Biochemist: The target is a toprim domain-containing protein from Nostoc: MYLGSIPKRREGWFYFHLGGQPTDPVEKVVLLKSPIDAVSFAMLEYQLRGDVPPNRTLYMALDNPKSLPVEQLQHIPNLQVAFDSDDEGNAAARVVKELLPQSKRLKCKADDWNQQLIDYLKQKKQQLRQEQDLSL

The starting minibinder is: WDFERDLSGLSPRERVLVLEAALEILEQAYEAMDDEGQREALERLREQLSRYYRAAVATVERMARRERQ

In silico complex, binder last:
């Protein structure tokens, strides 16, 4: 058992789909560094949109950018690279850009997507509590 | 994957927020699944995150009890 890791059949991948129907072609892929980052990013999108993605979307955590499935990804029209904004994440994003020039870099405003989701949820919770207090 | 490293900078209350959100997304992902081989990976992640979630909730409850005393 890996310490906190979830291995897949393929080396270093964890992925899940949201949106569309299972038979729809995947139109958007988001690359992240860990499963928790992937679920946090997906929840942030869900919170901001108010629903799952309208198009079939794949969220993929890659432990090692060398395992990037280039042949499968080269045809994806909307490929987003959401690695952390540190030196390692930026270097990994450059590797992806060289292999898949259509990719677009998404940098997090907070330290990482977990923190950005936390900041958003805290703000939303404070707004709800404020409304309850005012309606006494 | 090392979930303790991913969670290490978060307070117990922040862990509750992230893990609650993660478990909600996993339920959506399980319903949207089109790959039976991926089902085991999603189930394992859900089990692991549920353990972290319950531990974080227990910690928050202990902190709340101390604050009332």
């Amino acid at each position: 058992m890996y310490l906190g890791s979830i291995p897949k059949r393929r080396e270093g991948w964890f992925y899940f789909h949201l949106g569309g129907q299972p038979t729809d072609p995947v139109e958007k892929v988001v690359l992240l560094k860990s499963p928790i980052d992937a679920v946090s990013f997906a929840m942030l999108e869900y919170q901001l949109r108010g629903d799952v993605p309208p198009n079939r979307t794949l969220y993929m955590a890659l432990d090692n950018p060398k395992s990037l499935p280039v042949e499968q990804l080269q045809h994806i029209p909307n490929l987003q690279v959401a690695f952390d904004s540190d030196d390692e994440g930026n270097a990994a994003a450059r590797v992806v850009k060289e292999l898949l020039p259509q990719s677009k870099r998404l940098k997090c405003k907070a330290d990482d997507w977990n923190q950005q989701l936390i900041d958003y949820l805290k703000q939303k919770k404070q707004q709800l509590r404020q409304e309850q207090d005012l309606s006494l | 994957w090392d979930f303790e490293r991913d969670l290490s900078g978060l307070s117990p209350r922040e862990r509750v927020l992230v893990l609650e959100a993660a478990l909600e997304i996993l339920e959506q992902a399980y319903e949207a699944m089109d790959d039976e081989g991926q089902r085991e990976a999603l189930e394992r992640l859900r089990e692991q995150l549920s353990r972290y979630y319950r531990a974080a909730v227990a910690t928050v409850e202990r902190m709340a009890r101390r604050e009332r005393q």

Where do they meet?

Structural biologist: The binder covers a helical target surface including I36, V39, M43 and I118, and a target strand carrying F14, Y15 and F16. Every structure and binding effect here is computed, not measured. Residues are the binder's unless we say "target".

Biochemist: L26 rests against target V39. What would you expect L26P to do to binding?

Structural biologist: Probably nothing, so we keep leucine. Proline loses that contact, but L17 and V18 gain others, which may compensate.

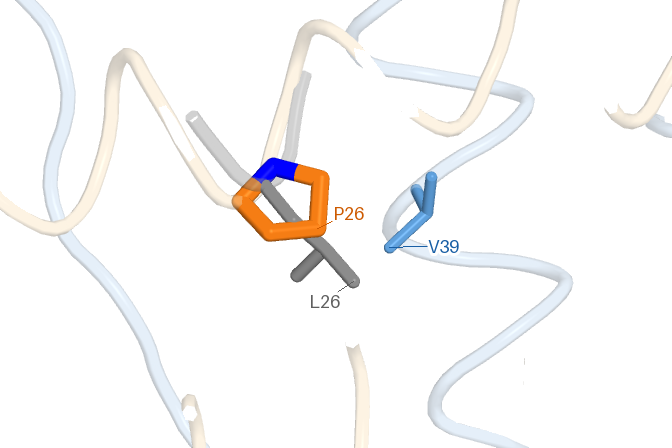
L26P beside target V39, with the old side chain gray, the new one orange and target residues blue. The close-ups each come from a single predicted structure, whose polar contacts are dashed; only those that persist from model to model count as bonds in the text.

Biochemist: D34 forms a salt bridge with target R56, and L49 touches target I36. What happens to affinity with D34E/L49R?

Structural biologist: Predicted affinity falls sharply. No reliable bound arrangement emerges, so contacts cannot show which replacement is responsible.

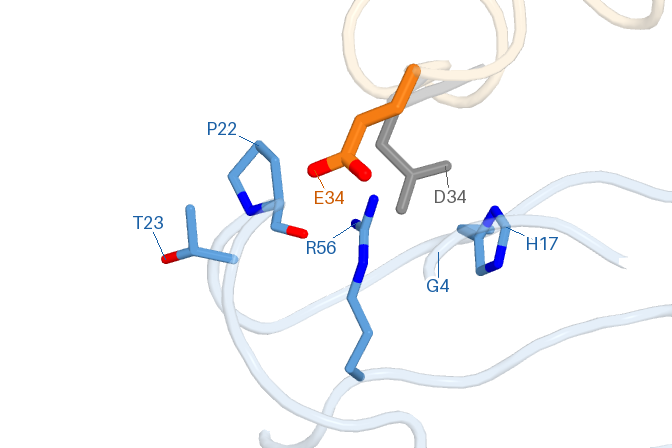
D34E with target H17, P22 and R56.

Biochemist: L17 has no stable contact, while A41 touches target F14. Does L17R/A41V improve binding?

Structural biologist: No, predicted binding is far worse. This mutant cannot be placed confidently either, leaving the cause unclear. The starting design stays.

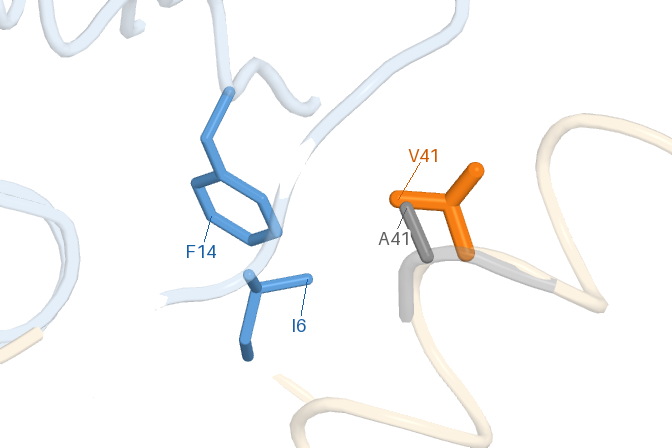
A41V overlaid on the earlier design's pose, near target I6 and F14.

Biochemist: A22, in the second helix, touches target V39. What should A22I do?

Structural biologist: Probably strengthen binding, making this the best design so far. Isoleucine reaches target I36 and L117 as well as V39, apparently filling space that alanine leaves empty.

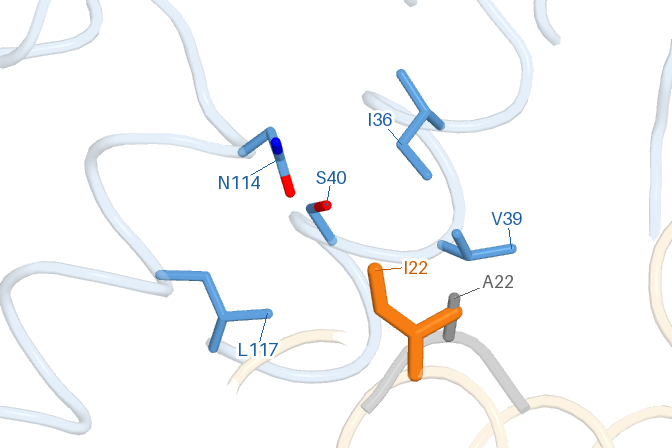
A22I among target I36, V39 and L117.

Biochemist: And how does affinity respond when I22H replaces that isoleucine, with its hydrophobic contacts?

Structural biologist: Predicted affinity rises, and we carry H22 forward. Histidine still touches target I36 and V39, gives up target L117, and hydrogen-bonds to target S40 and N114. Its ring likely suits a pocket that is partly greasy and partly polar.

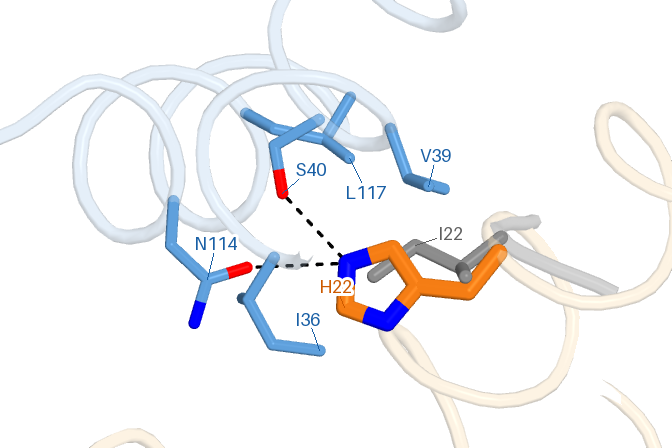
I22H with target I36, V39, S40 and N114.

Biochemist: D6 lies against target I36, and L45 against target F14. Does D6Y/L45Q help?

Structural biologist: No, modelled binding is far weaker. Y6 still meets target I36, but Q45 only grazes target F14, and W1's contacts shift. Losing hydrophobic cover on that ring may matter, though neither replacement is isolated.

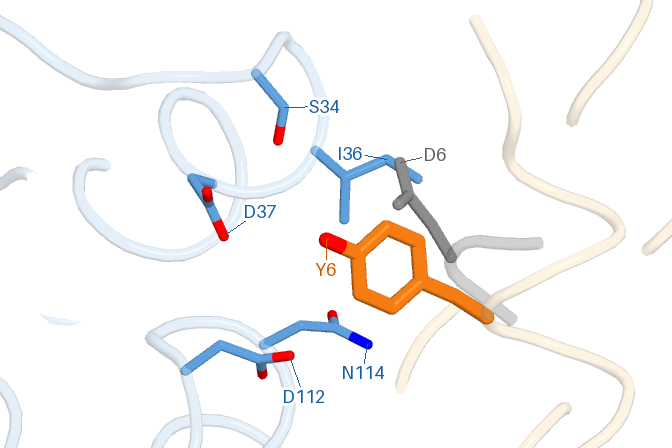
D6Y near target S34, I36 and N114.

Biochemist: What would you expect from A41K, where alanine touches target F14?

Structural biologist: Probably no change, so alanine stays. Lysine keeps that contact and hydrogen-bonds to the backbone of target W13, a gain perhaps offset by restraining a flexible side chain.

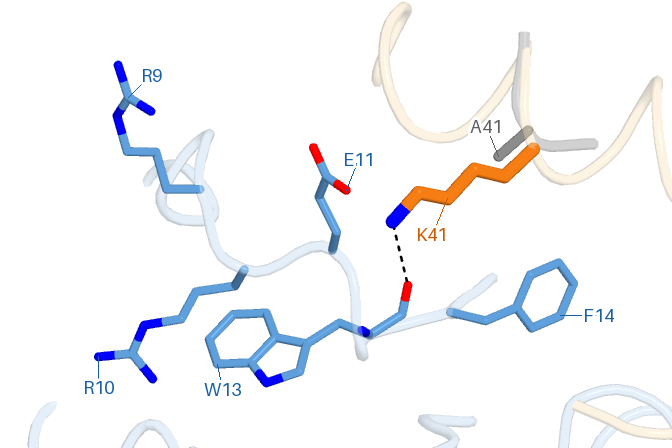
A41K beside target W13 and F14.

Biochemist: L45 and L49 contact target F14 and I36, respectively. What happens with L45E/L49A?

Structural biologist: Computed affinity falls. E45 hardly reaches target F14, and A49 has no lasting contact. The third helix probably needs hydrophobic bulk here, though I cannot separate the two effects.

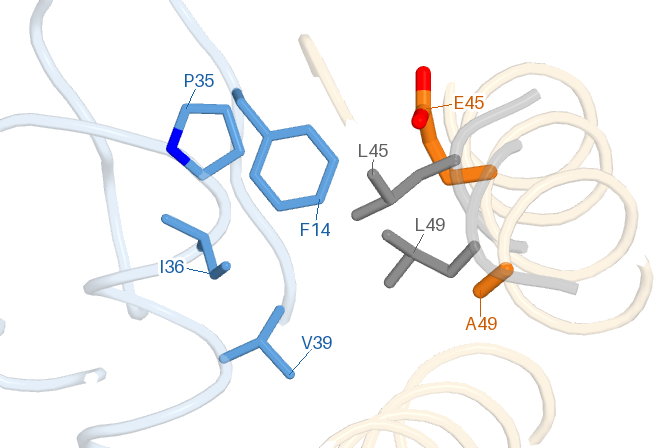
L45E/L49A with target F14, P35, I36 and V39.

Biochemist: Does L49I alone, at that contact with target I36, improve binding?

Structural biologist: No, it is predicted to be roughly neutral. Isoleucine retains the contact, plausibly because its size and chemistry resemble leucine's.

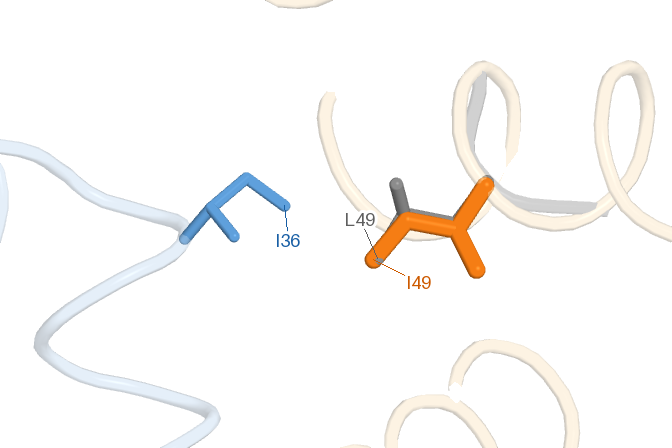
L49I beside target I36.

Biochemist: L42 sits against target F14. What is your expectation for L42M?

Structural biologist: Probably similar binding. Methionine reaches both target F14 and F16, but the broader contact brings no evident advantage.

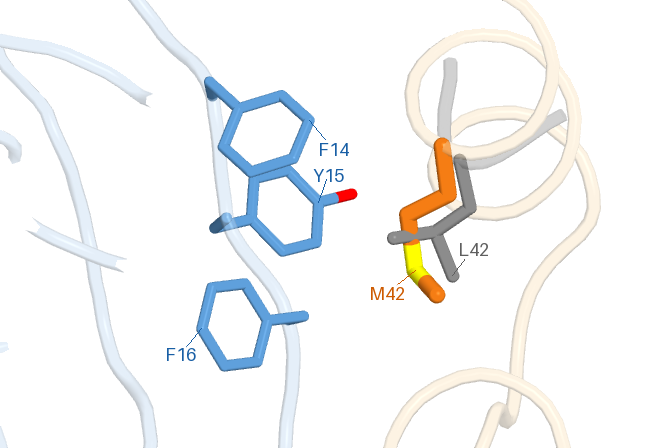
L42M with target F14, Y15 and F16.

Biochemist: E14 touches target I118 and forms a salt bridge with target K122. What does E14Q do to affinity?

Structural biologist: Predicted affinity holds steady. Glutamine only brushes those residues, suggesting that the salt bridge contributes little, as is common where water competes for the charges.

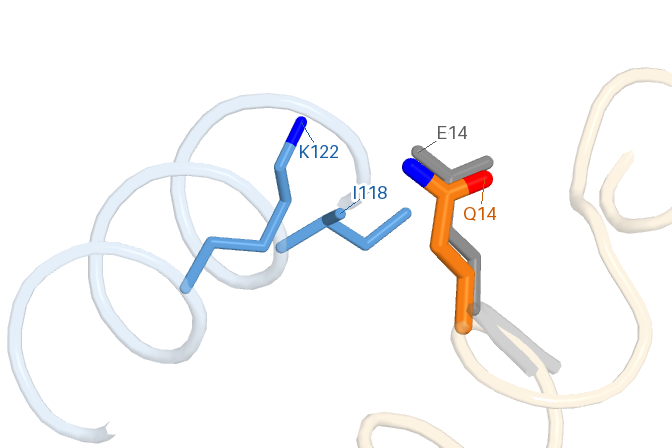
E14Q near target I118 and K122.

Biochemist: Nearby, L17 now touches target L121 and K122. Does replacing both it and the glutamate, as E14L/L17I, improve binding?

Structural biologist: No, the prediction is about the same. L14 meets target K122, while I17 meets target L121 and K125. This edge seems tolerant of these exchanges.

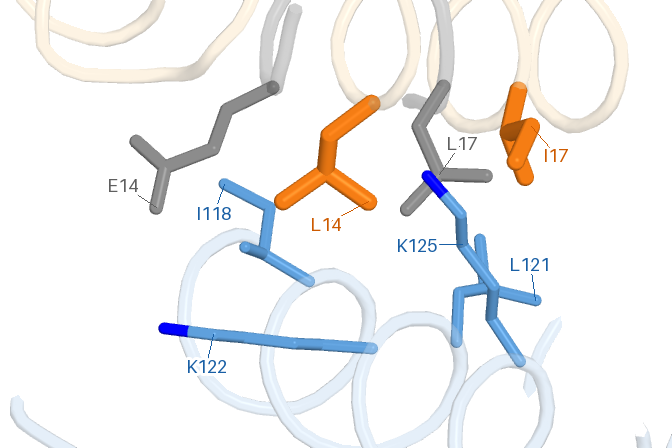
E14L/L17I with target I118, L121, K122 and K125.

Biochemist: Back to L42 on target F14. What would L42F do?

Structural biologist: Probably nothing to binding strength. Phenylalanine contacts target F16 instead, apparently trading one aromatic partner for another.

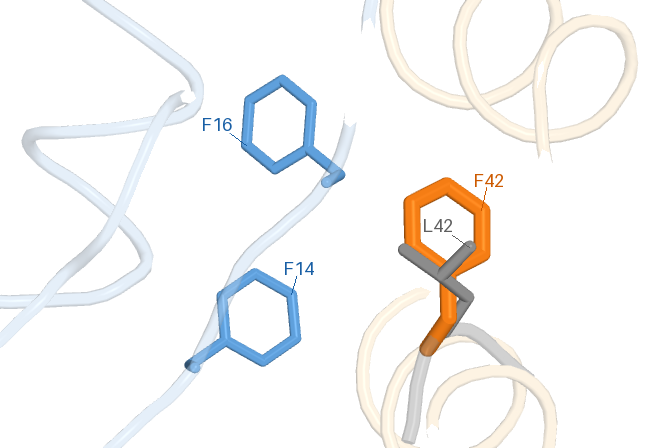
L42F beside target F14 and F16.

Biochemist: H22 touches target I36 and V39 and bonds to target S40 and N114. What happens to affinity with H22V?

Structural biologist: It is predicted to fall, so the best design so far keeps histidine. Valine retains only target V39, presumably because it is shorter and its side chain cannot hydrogen-bond.

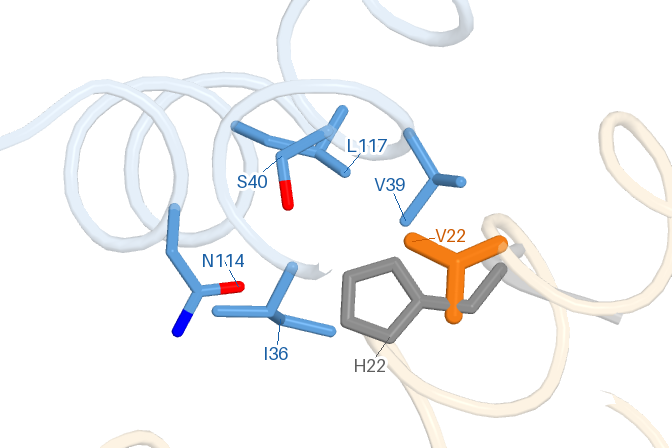
H22V among target I36, V39, S40 and N114.

Biochemist: M33, in the loop before the third helix, grazes target R56, and A41 touches target F14. Does M33P/A41K improve binding?

Structural biologist: Yes, in the prediction, and both are carried forward. P33 meets target P22, and K41 again touches target F14 and bonds to target W13's backbone. Y30 gains a backbone-to-backbone hydrogen bond with target H17 and contact with target L18, while A32 loses its bond to target R56. Since A41K alone is neutral, proline probably helps by shaping the loop, though it may need the lysine too.

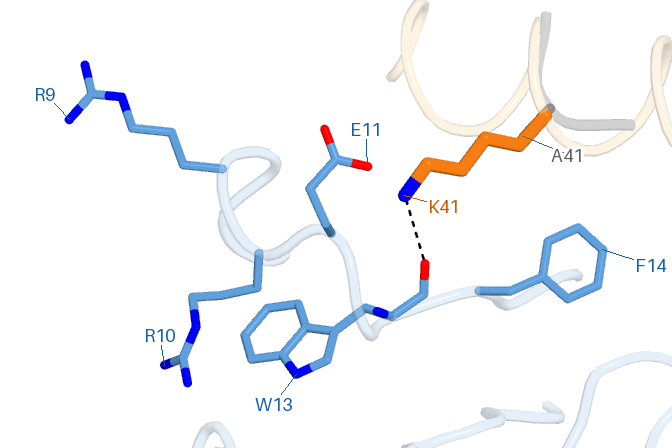
A41K with target R10, E11, W13 and F14.

Biochemist: Q28 touches target V52, and D35 lies against target Y15 and hydrogen-bonds to it. What would you expect of Q28L/D35S?

Structural biologist: Probably weaker binding. L28 moves to target Y46, S35 scarcely reaches target Y15, and Y30 loses contacts with target L18, G19 and Q21. The loop's grip may loosen, through either replacement or both.

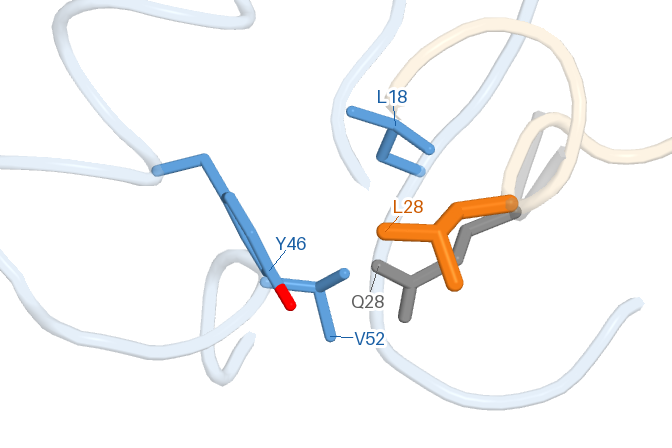
Q28L near target L18, Y46 and V52.

Biochemist: Which mutant is best overall?

Structural biologist: A22H/M33P/A41K, predicted to bind far better than the start, with a confidently modelled interface: WDFERDLSGLSPRERVLVLEAHLEILEQAYEAPDDEGQREKLERLREQLSRYYRAAVATVERMARRERQ

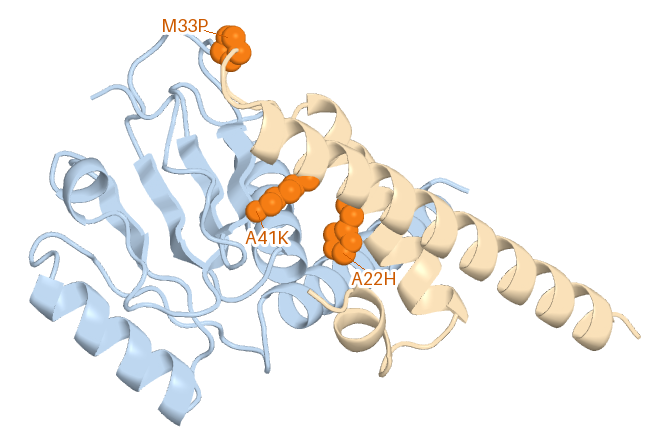
The final complex, with the target pale blue, the binder pale orange and the A22H/M33P/A41K side chains as orange spheres.

Biochemist: So what does this target want from a binder?

Structural biologist: The predictions favor a side chain at 22 that both packs and hydrogen-bonds, as histidine does between target I36, V39, S40 and N114. They also favor P33, seen only alongside K41, in a loop that sets Y30 against target H17 and D35 against target Y15.

Hydrophobic residues supply much of the remaining interface: W1 near target P35, I25 on target M43, and L42, L45 and L49 across target F16, F14 and I36. Positions 14 and 26 look tolerant, and the bulky hydrophobic swaps at 42 and 49 change little.

The predictions argue against small nonpolar residues at 22. More tentatively, because those replacements come in pairs, they discourage polar residues at 45, charged or tiny ones at 49, and changes that disturb the loop's hydrogen bonds.